# An antibody Fv against a bacterial BON domain-containing protein

The starting design is an antibody Fv whose heavy and light chains meet around an exposed phenylalanine on a bacterial BON domain-containing protein.

Target: MDQKENQTDLKITQQIRQSVMADGSLSFTAKNVKIITAGGKVTLRGPVKTDAERSAIEAAARKVAGVSQVDNQIEVKK

Starting design: VH: EVQLVESGGGLVQPGGSLRLSCAASGFTIYNYDMHWVRQAPGKGLEWVASIIVRDGATSYADSVKGRFTISADTSKNTAYLQMNSLRAEDTAVYYCARLTVDIWNDLYETYWGQGTLVTVSS VL: DIQMTQSPSSLSASVGDRVTITCRASQSILDDLAWYQQKPGKAPKLLIYSADKLQSGVPSRFSGSRSGTDFTLTISSLQPEDFATYYCQQQLYLPFTFGQGTKVEIK

Modelled complex:
Amino acid sequence: MDQKENQTDLKITQQIRQSVMADGSLSFTAKNVKIITAGGKVTLRGPVKTDAERSAIEAAARKVAGVSQVDNQIEVKK
Amino acid sequence: EVQLVESGGGLVQPGGSLRLSCAASGFTIYNYDMHWVRQAPGKGLEWVASIIVRDGATSYADSVKGRFTISADTSKNTAYLQMNSLRAEDTAVYYCARLTVDIWNDLYETYWGQGTLVTVSS
Amino acid sequence: DIQMTQSPSSLSASVGDRVTITCRASQSILDDLAWYQQKPGKAPKLLIYSADKLQSGVPSRFSGSRSGTDFTLTISSLQPEDFATYYCQQQLYLPFTFGQGTKVEIK
Repeated sequence: MDQKENQTDLKITQQIRQSVMADGSLSFTAKNVKIITAGGKVTLRGPVKTDAERSAIEAAARKVAGVSQVDNQIEVKK
Repeated sequence: EVQLVESGGGLVQPGGSLRLSCAASGFTIYNYDMHWVRQAPGKGLEWVASIIVRDGATSYADSVKGRFTISADTSKNTAYLQMNSLRAEDTAVYYCARLTVDIWNDLYETYWGQGTLVTVSS
Repeated sequence: DIQMTQSPSSLSASVGDRVTITCRASQSILDDLAWYQQKPGKAPKLLIYSADKLQSGVPSRFSGSRSGTDFTLTISSLQPEDFATYYCQQQLYLPFTFGQGTKVEIK
């Protein structure tokens, strides 16, 4: 599933990405997580190293204005 | 066959600018993260910048932050390094690289270009 | 930033020798450590990824290991084509940092 070109959804994805990239506690693997927004629903996919990383990315997504739902499909894989 | 070909290196005076290109073939850069790594003559390797191409997220080494900009043009399958305010200590061979880690499938592939020399001298 | 302390800086060895090179990370990097070989005028070549996994096409005389934050590259029986400079790189956190390199020379 790829990010669609809706301007509001793209802005939400960009804001989440900016927050994730700014977090120095996240591994490069976690920063490379796929973020897709459709109609205010954010889908998160990909591997991370720890449960803490998975939770941090979800929290970053939920803080962005316009997010109505987060579908966290991130998996922890060492 | 995956290939990365750098170009745009040369001789430039301190304070000048250069734009390096990294033309990719054998894969679509949109799906990958691209990196620049440099090596000063007779010295070790130093990571310079990275871009997650699909969403444009970038990161820079402190030594180049504010002076260098990494970018990508997916229509040309090419990554770029814009280098401004160049200093003598930026003199190096610049490599582009695809450092792919797919831990789901235990696939680790690293591809480097041949490098392009940047010389910053009065 | 994570410092990668590589030792020795250089060594001299004969064909057939067992060679050991070490890297120590300044903090945990899990298994996210790569080893590269670089010959003069060439780009680095990946030998080992994820600390101990041999890249396809790399001879089995190369191996890697990890103990905590200490990582080791071993060449079990040095060959003429192995005279080169070797680098470790941590790949867990940006900035991706390299060891300073180990030059392996003919004795």

Numbering is sequential along each chain. Heavy D33 and I52 and light L94 and F96 surround target F28, while light L92 hydrogen-bonds to it backbone to backbone. On either side, heavy D55 forms a salt bridge with target R17, and light D32 with target K49. Heavy I103 and W104 rest against target P47 and K77.

All structures and binding outcomes here are computed, not measured. Each variant is made from, and compared with, the incumbent: the best design so far.

## Light CDR-L3 and CDR-L1

Q: What does light Y93→K do?

A: Predicted binding is stronger, and the mutation is kept. The tyrosine lay against target L26 and S27, whereas the lysine hydrogen-bonds to the backbone of target G24. A long, flexible amine may suit this loop. Elsewhere, heavy R54 loses its hydrogen bonds to target N32 but escapes the like charge of target R17.

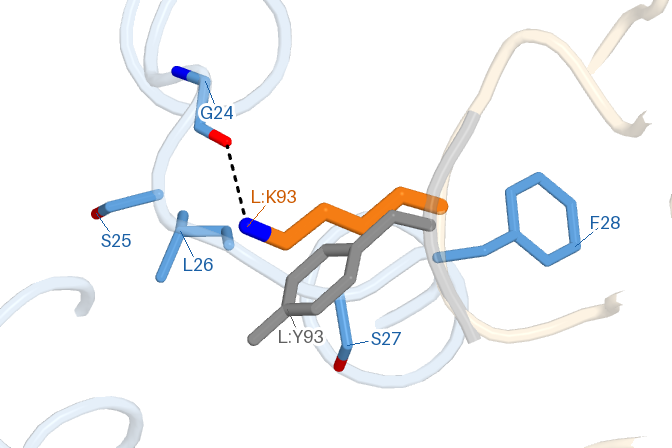
Light Y93→K near target G24 to F28, with the old side chain gray, the new one orange and the target blue. Throughout, dashed lines are the polar contacts of just the one model drawn; the description keeps to bonds found in a majority of the models.

Q: How does light D32→Y fare?

A: Predicted binding is much weaker. The aspartate paired with target K49, and with tyrosine no reliable pose emerges. Lost charge or added bulk could be responsible.

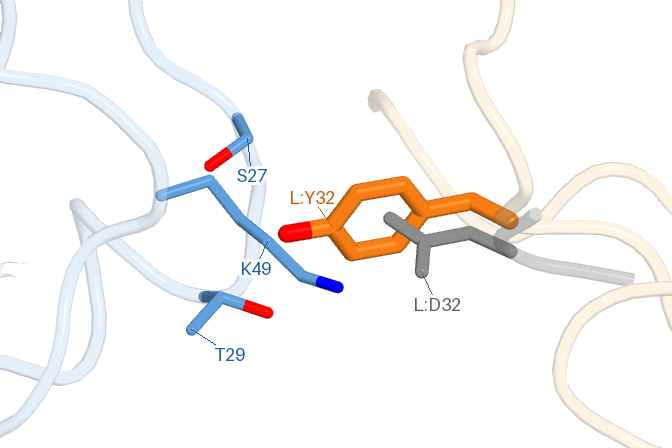
Light D32→Y beside target S27, T29 and K49.

Q: What follows from light K93→N?

A: The result is far weaker predicted binding, with no dependable pose. Asparagine can donate hydrogen bonds, but it lacks the reach and charge of the lysine that met target G24.

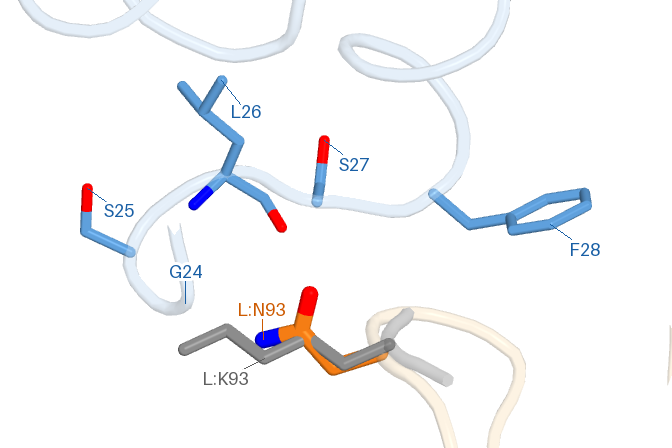
Light K93→N near target G24 to F28.

## Heavy CDR-H1 and CDR-H3

Q: What happens with heavy Y30→R and heavy D33→S together?

A: Predicted binding becomes stronger, and both mutations carry forward. Heavy Y30 had no steady contact, and the arginine only grazes target D2. Serine keeps the aspartate's contact with target F28 but drops its hydrogen bond to target N32. Removing a charge beside an aromatic ring may help, though neither mutation is tested alone.

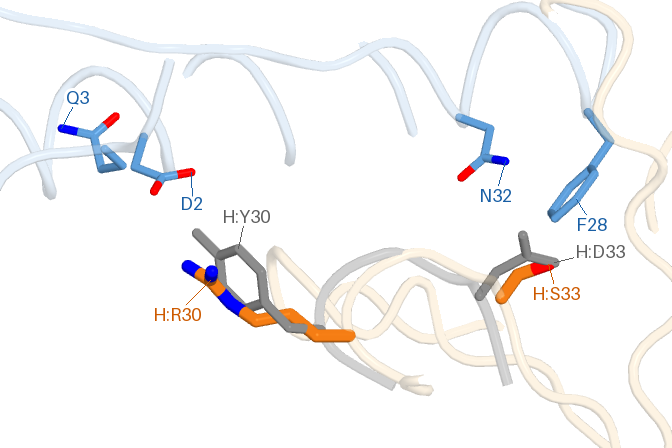
Heavy Y30→R and D33→S with target D2, Q3, F28 and N32.

Q: And heavy D102→E?

A: Predicted binding is weaker. Neither acid touches the target steadily, so the contacts offer no explanation.

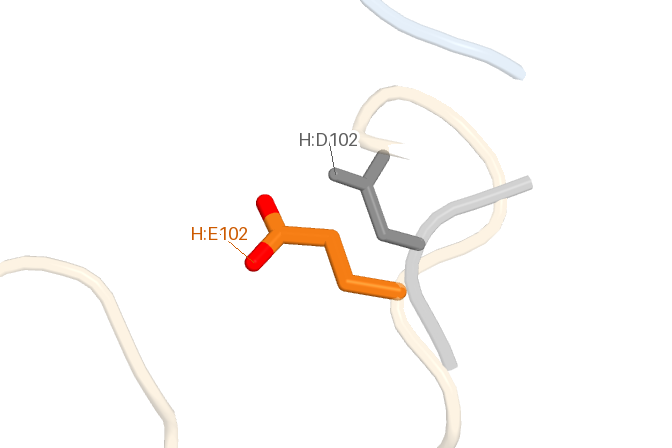
Heavy D102→E, with no target residue close enough to draw.

## Light CDR-L3 around target F28

Q: What does light F96→V do?

A: It gives much weaker predicted binding. The phenylalanine lay against target F28, and with valine the complex cannot be placed reliably. Valine is hydrophobic too, but probably too short to replace the ring.

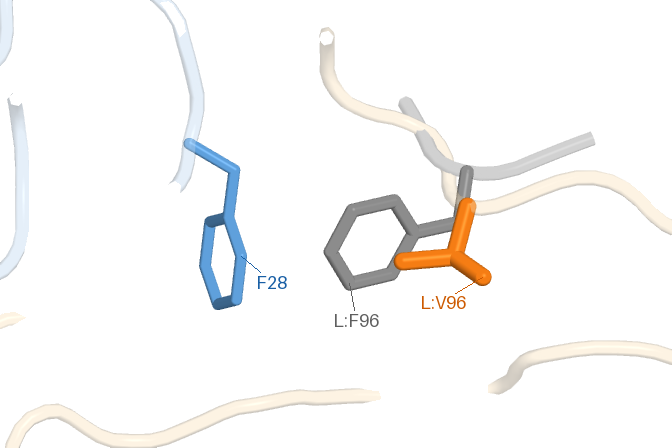
Light F96→V beside target F28.

Q: How does light Q91→G compare?

A: Predicted binding is about the same, and the incumbent stays. Both residues only brush target F28, suggesting that the glutamine side chain adds little.

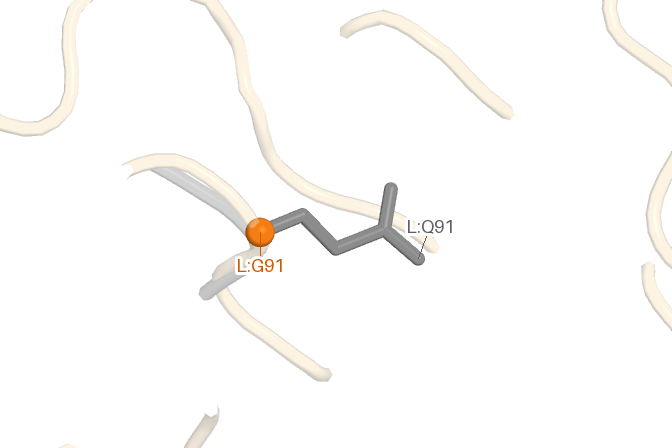
Light Q91→G, with no target residue close enough to draw.

Q: What about light Q91→N?

A: This variant has weaker predicted binding. Asparagine also just brushes target F28. Light K93 loses its hydrogen bond to target G24, while heavy I103 gains packing and a backbone hydrogen bond with target K77. These mixed changes do not clearly explain the result.

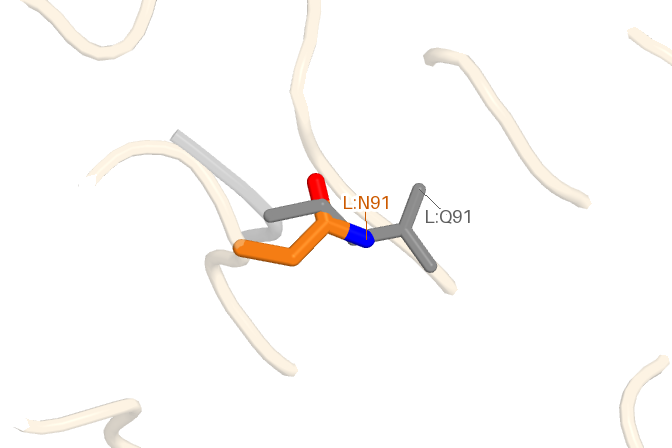
Light Q91→N, with no target residue close enough to draw.

Q: What comes of light F96→G?

A: Predicted binding is far weaker, and no trustworthy pose is found. Glycine removes the side chain that met target F28. Together with the valine result, this suggests that the site needs a large hydrophobic partner.

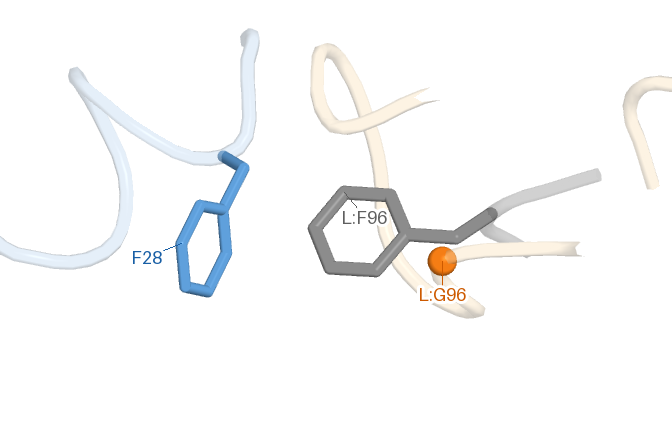
Light F96→G beside target F28.

## The flanking loops of both chains

Q: How do heavy R54→G and light K93→F fare together?

A: The pair makes predicted binding much weaker and leaves the pose uncertain. In the incumbent, heavy R54 forms a salt bridge with target D2 and lies against target K34 despite their like charges, while light K93 bonds to target G24. Neither replacement has a charged or hydrogen-bonding side chain, but their effects cannot be separated.

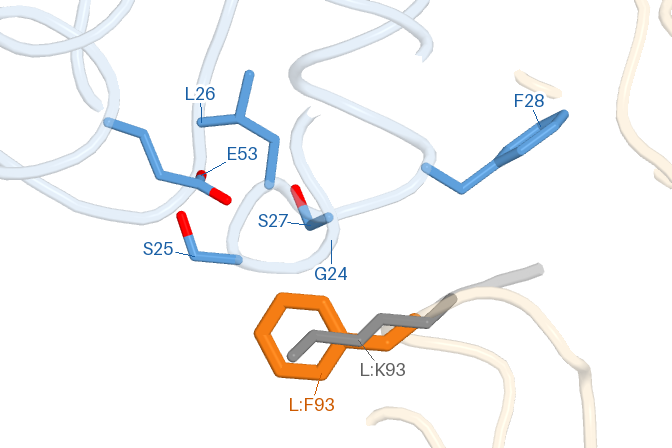
Light K93→F near target G24 to F28 and E53.

Q: What does light D32→Q do?

A: Predicted binding comes out far weaker. The salt bridge to target K49 fades to a glancing contact, and light L92 also stops resting against that lysine. Since both glutamine and tyrosine fare poorly, the negative charge is probably what matters.

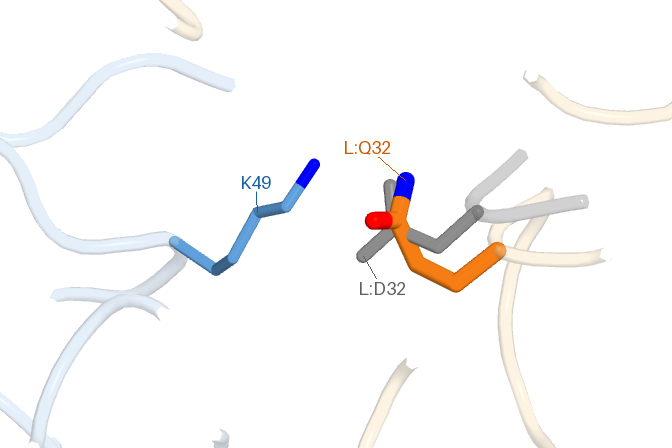
Light D32→Q beside target K49.

Q: What happens with heavy S33→L and heavy W104→I?

A: Much weaker predicted binding follows, with no settled pose. The serine lay against target F28, and the tryptophan against target G46 and P47. Leucine might crowd the former site, or isoleucine fit the latter poorly; this variant cannot distinguish the two.

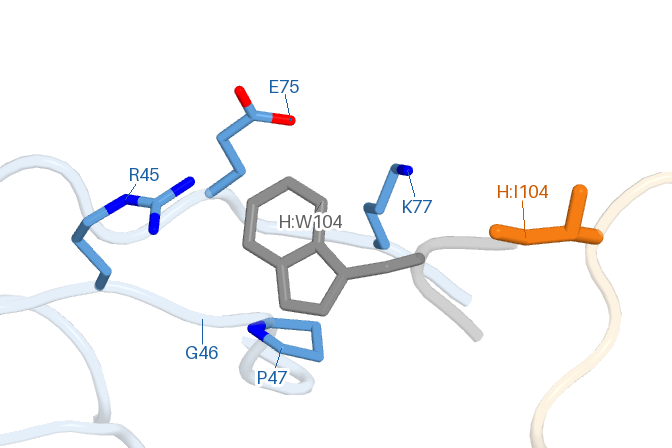
Heavy W104→I, laid onto the earlier design's pose, with target R45, G46, P47, E75 and K77.

Q: How does heavy A57→G fare?

A: Predicted binding is much stronger, making this the new incumbent. Alanine pressed against target R17 and M21, which glycine scarcely touches. Other residues gain contacts: heavy I52 with target R17, heavy D55 with target T13, and heavy W104 with target K77. Removing the methyl group may let CDR-H2 settle closer to the target helix. Light K93 loses its bond to target G24, so that bond appears dispensable.

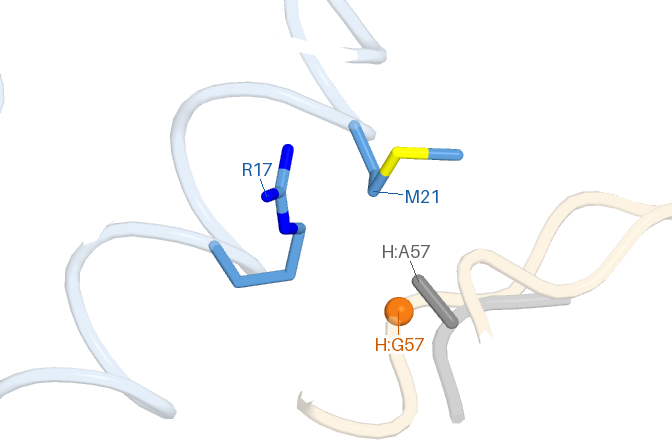
Heavy A57→G beside target R17 and M21.

Q: What does the reversion light K93→Y do?

A: It leaves predicted binding far weaker. The lysine skimmed target G24 to F28, but the pose shifts and the tyrosine lands on target P47. Heavy I52 gains target K31, while heavy D55 leaves target T13 and light L30 leaves target K49. Lysine may help preserve the binding orientation even without a steady hydrogen bond.

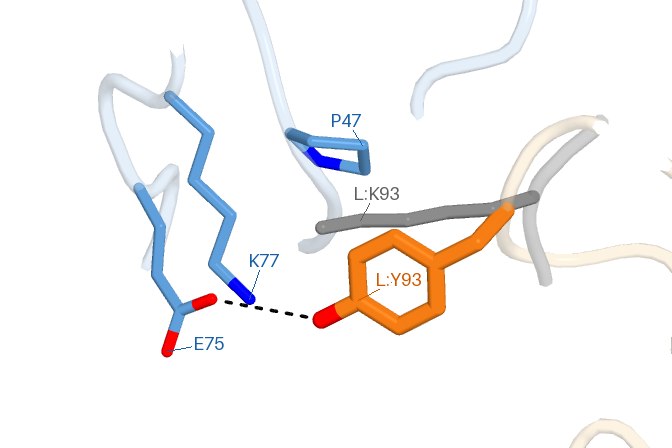
Light K93→Y with target P47, E75 and K77, the old binder laid onto the new pose.

Q: And heavy W104→D?

A: Predicted binding is essentially unchanged, and the incumbent stays. Tryptophan covered target P47, E75 and K77, whereas aspartate makes no steady contact. That packing seems to contribute less than the ring's size would suggest.

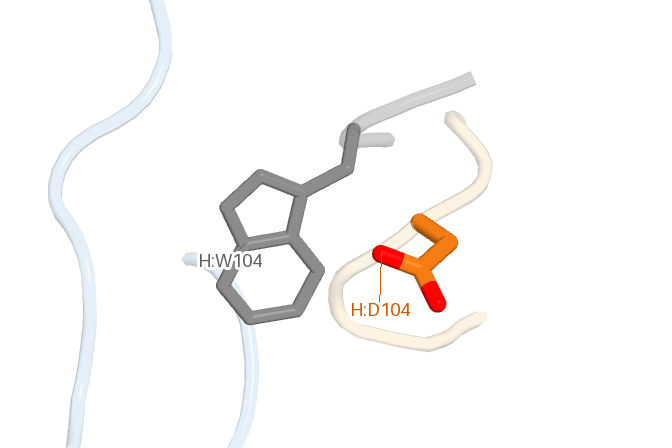
Heavy W104→D, with the old binder laid onto the new pose and no target residue close enough to draw.

Q: What comes of heavy Y108→K with light L92→Y?

A: Predicted binding holds about level, so neither is kept. Heavy Y108 grazed target K49, and the lysine has no steady contact. Light Y92 retains the leucine's contact with target S27 and backbone hydrogen bond to target F28, and adds packing against target K49. A backbone bond can survive a side-chain swap, which may explain the tolerance, although the mutations could also offset each other.

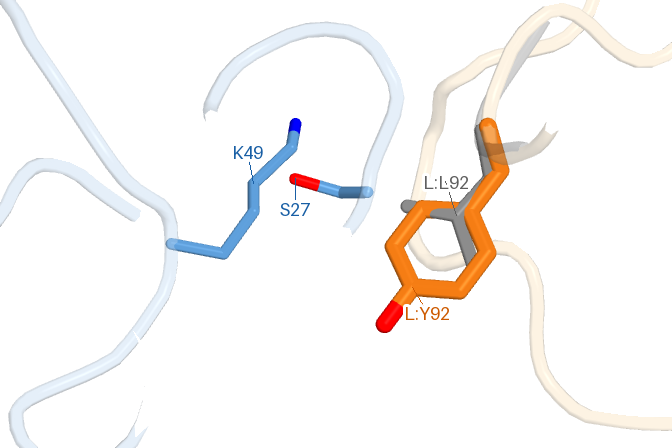
Light L92→Y beside target S27 and K49.

Q: What does heavy G57→Y do?

A: Predicted binding is much weaker. Where glycine skimmed target R17 and M21, tyrosine leans on M21. Heavy D55 loses target T13 and heavy W104 loses target K77, although light K93 regains its bond to target G24. As with alanine, a side chain here probably holds the loop away from the helix.

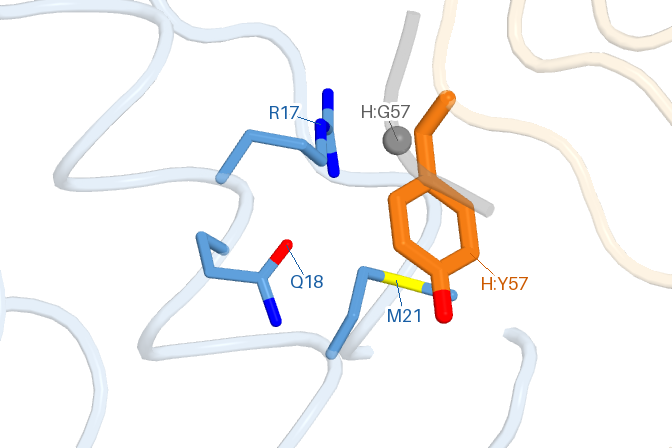
Heavy G57→Y beside target R17, Q18 and M21.

## The whole interface

The best design carries heavy Y30→R, D33→S and A57→G with light Y93→K. Its modelled interface is confident, and its predicted binding is much stronger than that of the starting design.

Final design: VH: EVQLVESGGGLVQPGGSLRLSCAASGFTIRNYSMHWVRQAPGKGLEWVASIIVRDGGTSYADSVKGRFTISADTSKNTAYLQMNSLRAEDTAVYYCARLTVDIWNDLYETYWGQGTLVTVSS VL: DIQMTQSPSSLSASVGDRVTITCRASQSILDDLAWYQQKPGKAPKLLIYSADKLQSGVPSRFSGSRSGTDFTLTISSLQPEDFATYYCQQQLKLPFTFGQGTKVEIK

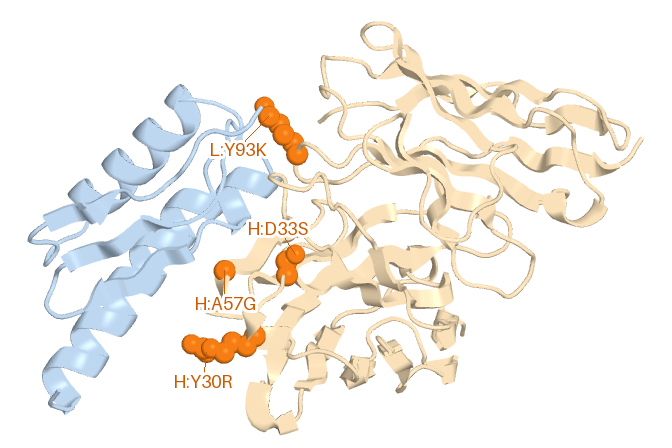
The final complex, with the target pale blue, the binder pale orange and side chains that differ from the start as orange spheres.

## What this target wants from a binder

The predictions favor enclosing target F28, here with heavy H35, I52 and V101 and light L94 and F96, while light L92 supplies a backbone hydrogen bond. Keep the large ring at light 96 and avoid valine or glycine there.

They also favor acids opposite the target's flanking positive charges. Light D32 pairs with target K49 and should not become glutamine or tyrosine. Heavy D55 pairs with target R17, though it was never varied.

Glycine is preferred at heavy 57, where side chains appear to obstruct the approach to target R17 and M21. Lysine is preferred over tyrosine or asparagine at light 93, beside the target's G24 loop. Heavy R30 and S33 are supported only as a pair.

Heavy 104 tolerates aspartate and light 91 tolerates glycine, with no predicted gain. Glutamate at heavy 102 and asparagine at light 91 are disfavored despite making little or no target contact.